Side-chain swaps in a minibinder against a Streptomyces DUF6296 protein

The target, a DUF6296 family protein or one domain of it, has the sequence: MPRRYELVFPGGLEGGQDTVEVTVTGRTGPGGHPIYEDATGIVQAEISDRSEVRVLATGAGQDPAHGVTARPLAS

The starting binder, a helical protein of 92 residues, has the sequence: SNRNYSPEEAADILETFMRKLYKGKLEKLSEEKLQQAIDVVEKYDPYRAEILKDYRRAKSKKEKRAYKNLIIAFLGERGKELIRELRRRAAQ

The predicted pose of the binder on its target:
Amino acid sequence: MPRRYELVFPGGLEGGQDTVEVTVTGRTGPGGHPIYEDATGIVQAEISDRSEVRVLATGAGQDPAHGVTARPLAS
Amino acid sequence: SNRNYSPEEAADILETFMRKLYKGKLEKLSEEKLQQAIDVVEKYDPYRAEILKDYRRAKSKKEKRAYKNLIIAFLGERGKELIRELRRRAAQ
């Protein structure tokens, strides 16, 4: 599993996609995959060994996020 | 809040918010307009409203940018759906 990923969020007008670098935390998410976090700890995601992304939200029962992809980064 | 907006007012409020969000200019939205958007979203989707409240409370640029990305990921499509529904109700 890559140590770092770049998460690509759906962008705004003029192709203003935002990207967020995330780093592995050593914790495992509720889906059994490693948790990655950005520098603030606010953006947290599980990323599978197939680079499938589940962005974690506060609160129980929230639907999964949509449109977020992950690109492995070279360490 | 228990502000009571008509469907057309709520749709206008949410559309203004979504436009700023997708233009990457959410920080330009006034505190009043941000609170109005929170009130509208909370009525229909209180879980997603909590992300907006977190954005409002964040102090640093980095934290606000992080919450903005969560808003896009969790509310982007839901917000469009809510606007369409509110506009439909306003036309009845």

The binder's fourth helix lies across a site combining strands, which carry target F9, D18 and V55, with loops, which carry target I42, A57 and H66. Helices 1 and 3 touch the edges. All structures and binding effects described here are computed, not measured. Each candidate is compared with the parent sequence, the best design so far. Swaps are always in the binder, and in helix 4 unless noted.

The first candidate combines D54->L in helix 3, R65->G and A66->K. D54 grazes target T58, A66 packs against target I42, and R65 forms a salt bridge with target D18 and a hydrogen bond to the target T19 backbone. The set is predicted to be strongly deleterious. No reliable binding pose emerges. Glycine cannot replace arginine's interactions and tends to weaken helices, though any of the swaps could contribute.

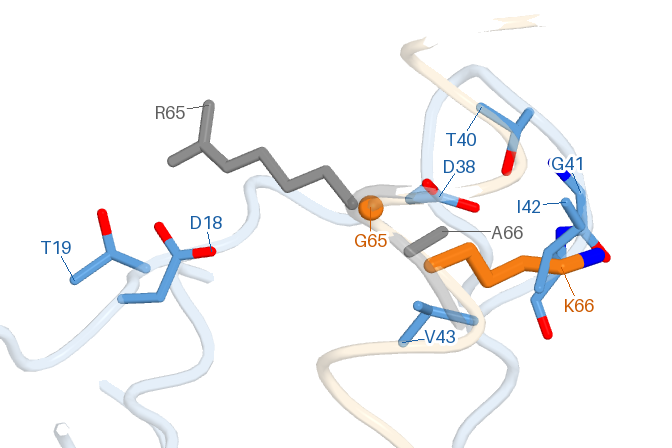
A66->K and R65->G overlaid on the parent pose near target D18, T19 and I42, with old side chains gray, new ones orange and target residues blue. In every panel, a dashed line is a polar contact in that particular model; the text follows the consensus of the predictions, so the two can differ.

Next come E63->K, I72->M and A73->V. E63 rests on target I42 and I72 on target P10, while A73 touches target F9 and makes a backbone hydrogen bond with target H66. The prediction is strongly deleterious, with the binder's placement uncertain. Branched valine may crowd a spot that alanine fits.

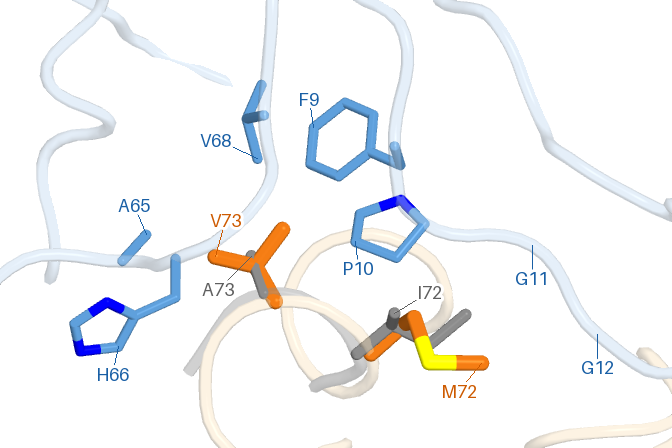
A73->V and I72->M overlaid on the parent pose near target F9, P10 and H66.

Another candidate joins E63->Q, beside target I42, with L70->M and F74->Y. L70 lightly touches target I42, V43 and V55, and F74 lies against target V55, A57 and A65. Conservative as they look, the swaps are together predicted to be highly deleterious. The complex is poorly defined, and one possible cost is a tyrosine hydroxyl in a nonpolar patch.

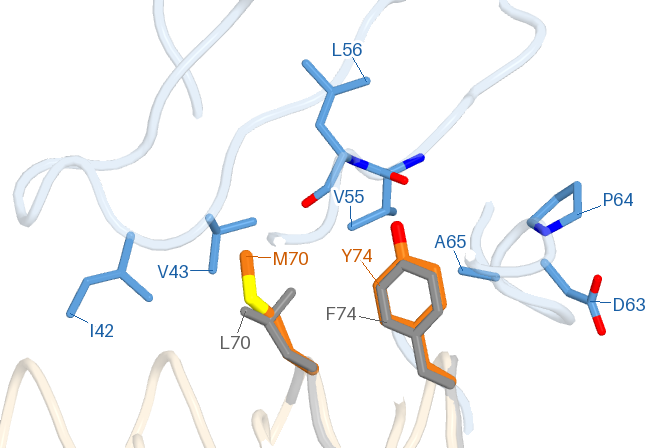
F74->Y and L70->M overlaid on the parent pose near target I42, V43 and V55.

Y22->F in helix 1 is tried with N69->Q and L70->H. Y22 meets target G12 through packing and a backbone hydrogen bond, N69 packs on target F9 and D18 and hydrogen-bonds to the latter, and L70 borders target I42. The combination is predicted to be strongly deleterious and gives no dependable pose. Polar histidine may suit the hydrophobic surface poorly.

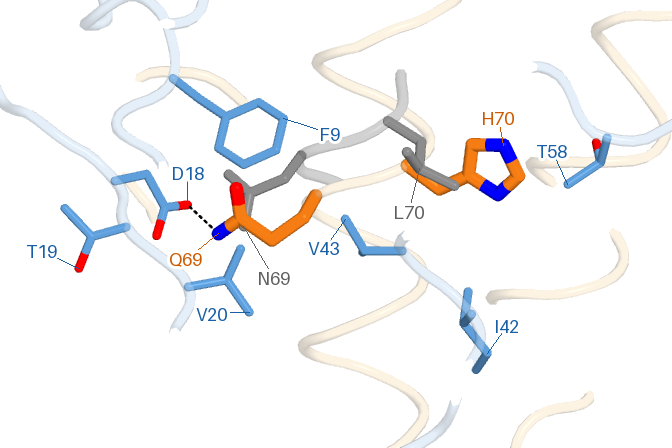
N69->Q and L70->H near target F9, D18 and I42.

K62->E, E63->D and A73->K alter residues that respectively brush target T40, pack on target I42 and sit against target F9. A strongly deleterious effect is predicted. Without a trustworthy pose the cause is open, but a long, charged lysine may not fit at 73.

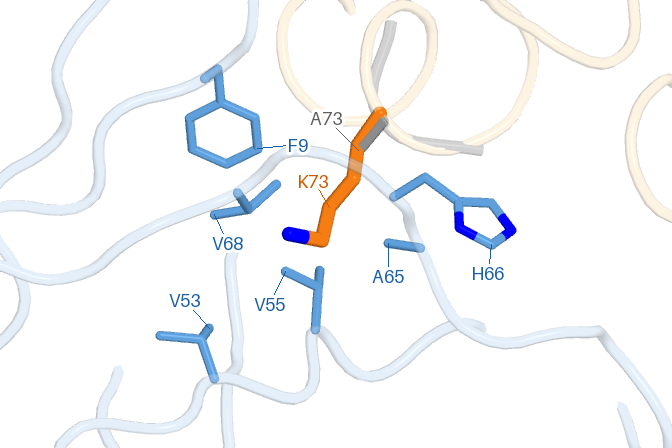
A73->K overlaid on the parent pose near target F9, V55 and H66.

Y22->H and K23->N change helix 1 where it meets target G12, and A66->T changes a contact with target I42. This candidate is predicted to be deleterious. Its docking is unresolved, so no single swap can be blamed.

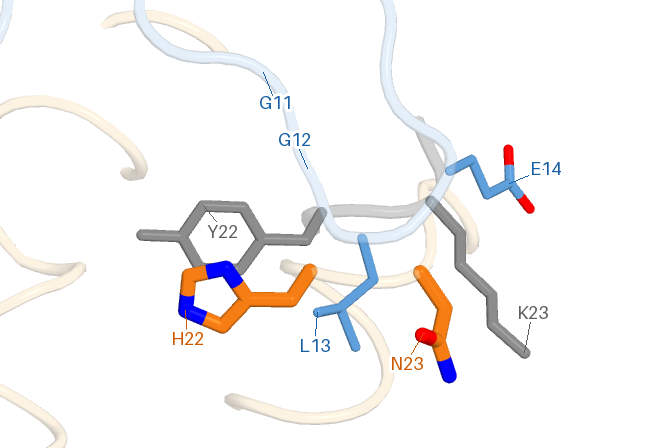
Y22->H and K23->N near target G11, G12 and E14.

Y67->L, made alone, replaces a ring that packs on target I42. It is predicted to be strongly deleterious. No convincing pose remains, suggesting that hydrophobicity alone is insufficient here.

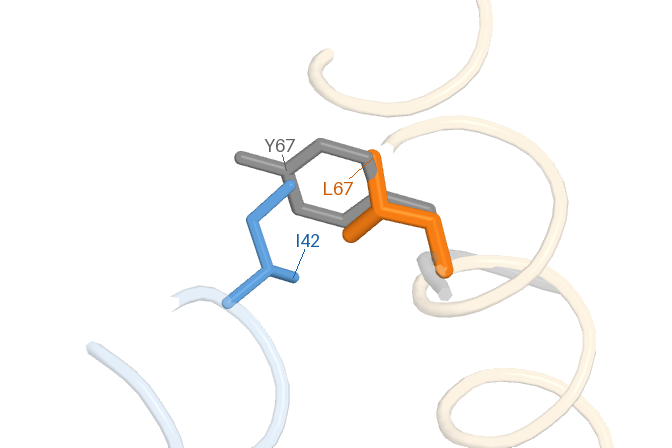
Y67->L overlaid on the parent pose beside target I42.

Y67->K exchanges the same ring over target I42 for a flexible, charged chain. This too is predicted to be highly deleterious, leaving the pose uncertain. Both results suggest that tyrosine's broad ring matters, perhaps also for the binder's fold, since the I42 contact hardly explains such large effects.

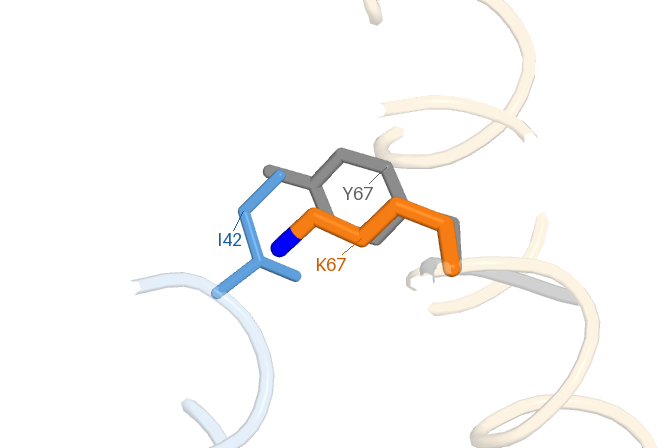
Y67->K overlaid on the parent pose beside target I42.

Y22->F, next to target G12, now accompanies E63->V and A66->V, both at contacts with target I42. The outcome is predicted to be strongly deleterious. The binder finds no clear placement, possibly because valine favors helices less than the residues it replaces.

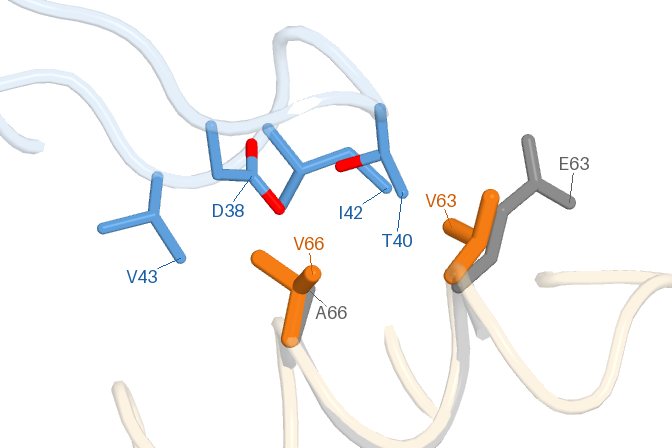
A66->V and E63->V overlaid on the parent pose near target T40 and I42.

K23->R, at a faint contact with target G12, is combined with R65->Y and N69->G, which replace polar partners of target D18. The set is predicted to be deleterious. The pose is unreliable, and neither tyrosine nor glycine can restore the salt bridge.

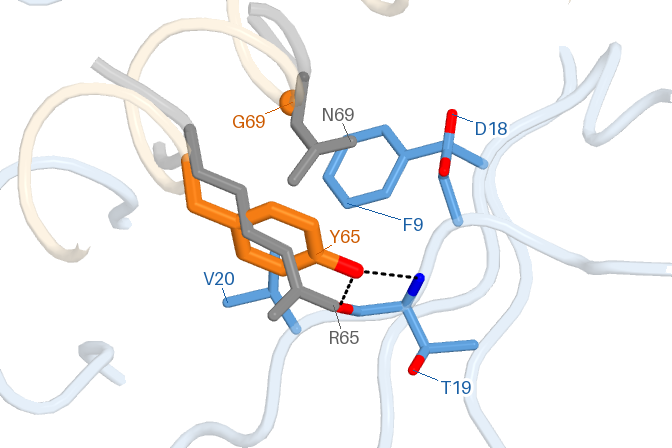
R65->Y and N69->G near target F9, D18 and T19.

The parent is still the starting sequence when N69->F replaces the amide that touches target F9 and hydrogen-bonds to target D18. This swap is predicted to be strongly beneficial, and the candidate becomes the parent sequence. F69 packs on target F9, D18, T19 and V20, and binder L70 settles against target V43. Burying a large ring against these strands apparently outweighs losing the hydrogen bonds from N69 to target D18 and from Y22 to target G12.

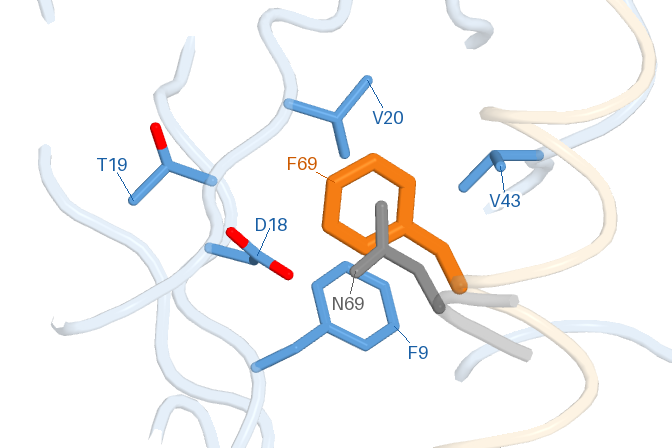
N69->F near target F9, D18, T19 and V20.

On this parent, R48->K changes the helix 3 residue that pairs with target D63, A66->P changes a contact with target I42, and F69->H replaces the ring on target F9 and V20. Together they are predicted to be strongly deleterious. K48 keeps the salt bridge, but H69 loses target D18 and T19, binder E63 and L70 leave target I42, and binder D45 approaches the like-charged target D63. Proline may distort the helix and histidine offers less nonpolar surface, probably offsetting new hydrogen bonds to the target backbone at A60 and H66.

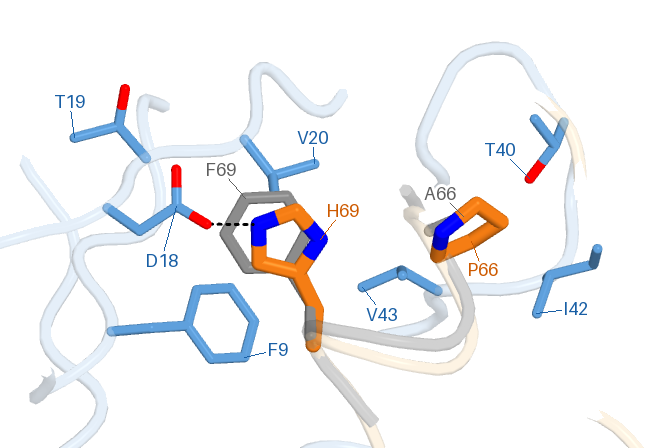
F69->H and A66->P near target F9, V20 and I42.

Y22->H is next made alone, at a residue that now packs on target G11. It is predicted to be neutral, and the parent is kept. H22 only skims target G11 and G12, so this edge contact seems to contribute little.

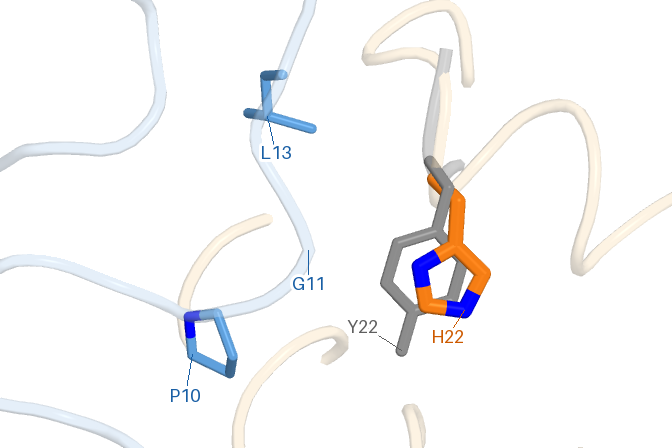
Y22->H near target P10, G11 and L13.

L70->A shortens the side chain resting on target I42 and V43. The swap is predicted to be deleterious. Alanine scarcely reaches either, while binder A73 loses target F9 and binder F74 loses target V55. Leucine's bulk probably helps seat the neighboring turn of the helix.

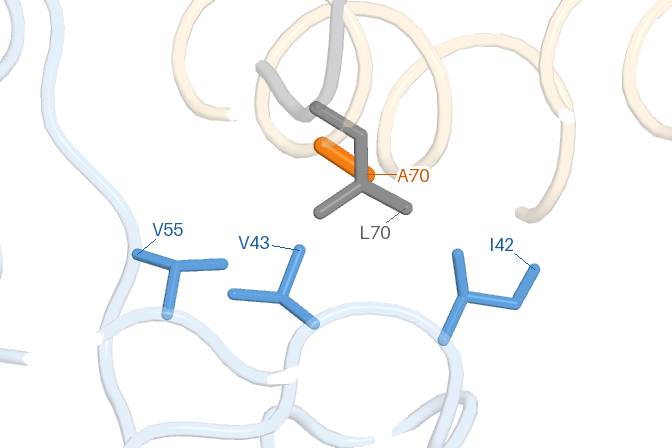
L70->A near target I42, V43 and V55.

The next candidate carries K23->R, I72->Y and E77->D. K23 now packs on target E14, I72 touches target P10, and E77 has no steady partner. The set is predicted to be beneficial, and all three swaps pass into the parent sequence. Y72 spreads over target F9, P10, G67 and V68 and hydrogen-bonds to the target H66 backbone, while R23 and D77 make only glancing contacts. Binder K68 gains a salt bridge with target D18, F69 trades target D18 and T19 for L7, and A73 leaves target F9. Tyrosine's wider reach is the likeliest cause, though it is not tested alone.

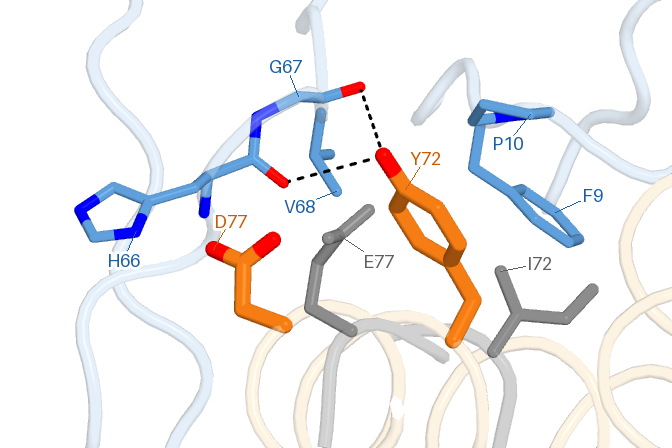
I72->Y and E77->D near target F9, P10, H66 and V68.

Y47->D in helix 3 is then combined with K68->R and F74->E. Y47 packs on target G59, and F74 on target V55 and A57. K68 lies along target F9, hydrogen-bonds to the target G11 backbone and pairs with target D18. The result is predicted to be strongly deleterious. D47 has no steady contact, R68 keeps only the salt bridge, E74 loses target V55, and binder L70 lifts off target I42 and V43. Exchanging rings for carboxylates probably sacrifices nonpolar packing.

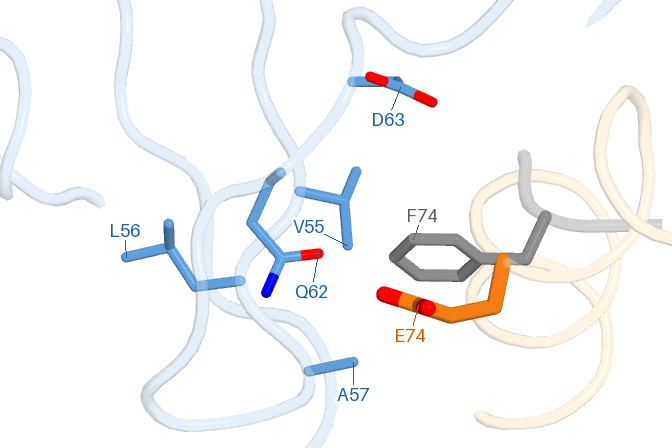
F74->E near target V55, A57 and D63.

The best design carries K23->R, N69->F, I72->Y and E77->D. It has a confidently modelled interface and is predicted to bind far better than the start. Its sequence is: SNRNYSPEEAADILETFMRKLYRGKLEKLSEEKLQQAIDVVEKYDPYRAEILKDYRRAKSKKEKRAYKFLIYAFLGDRGKELIRELRRRAAQ

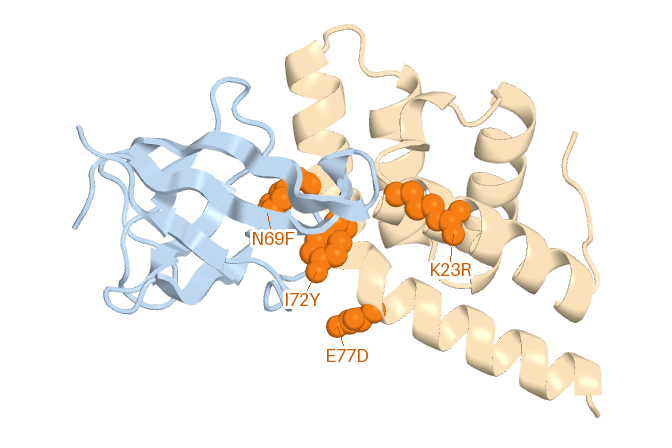
The final complex, with the target pale blue, the binder pale orange and side chains that differ from the start as orange spheres.

For this target, the predictions favor a helix presenting large nonpolar side chains. The clearest preference is phenylalanine at binder position 69, which in the final design packs among target L7, F9, V20, V43, V55 and V68. Tyrosine at 67 and leucine at 70 cover target I42. Combined swaps give less direct support to tyrosine at 72 over target F9 and P10, phenylalanine at 74 on target V55 and A57, and alanine at 66 and 73. Positive side chains complement the acidic rim, with R65 and K68 at target D18 and R48 at target D63, while position 22 tolerates histidine. The predictions argue against replacing Y67 with leucine or lysine or trimming L70 and, more tentatively, against charges on the hydrophobic patch or glycine and proline within helix 4.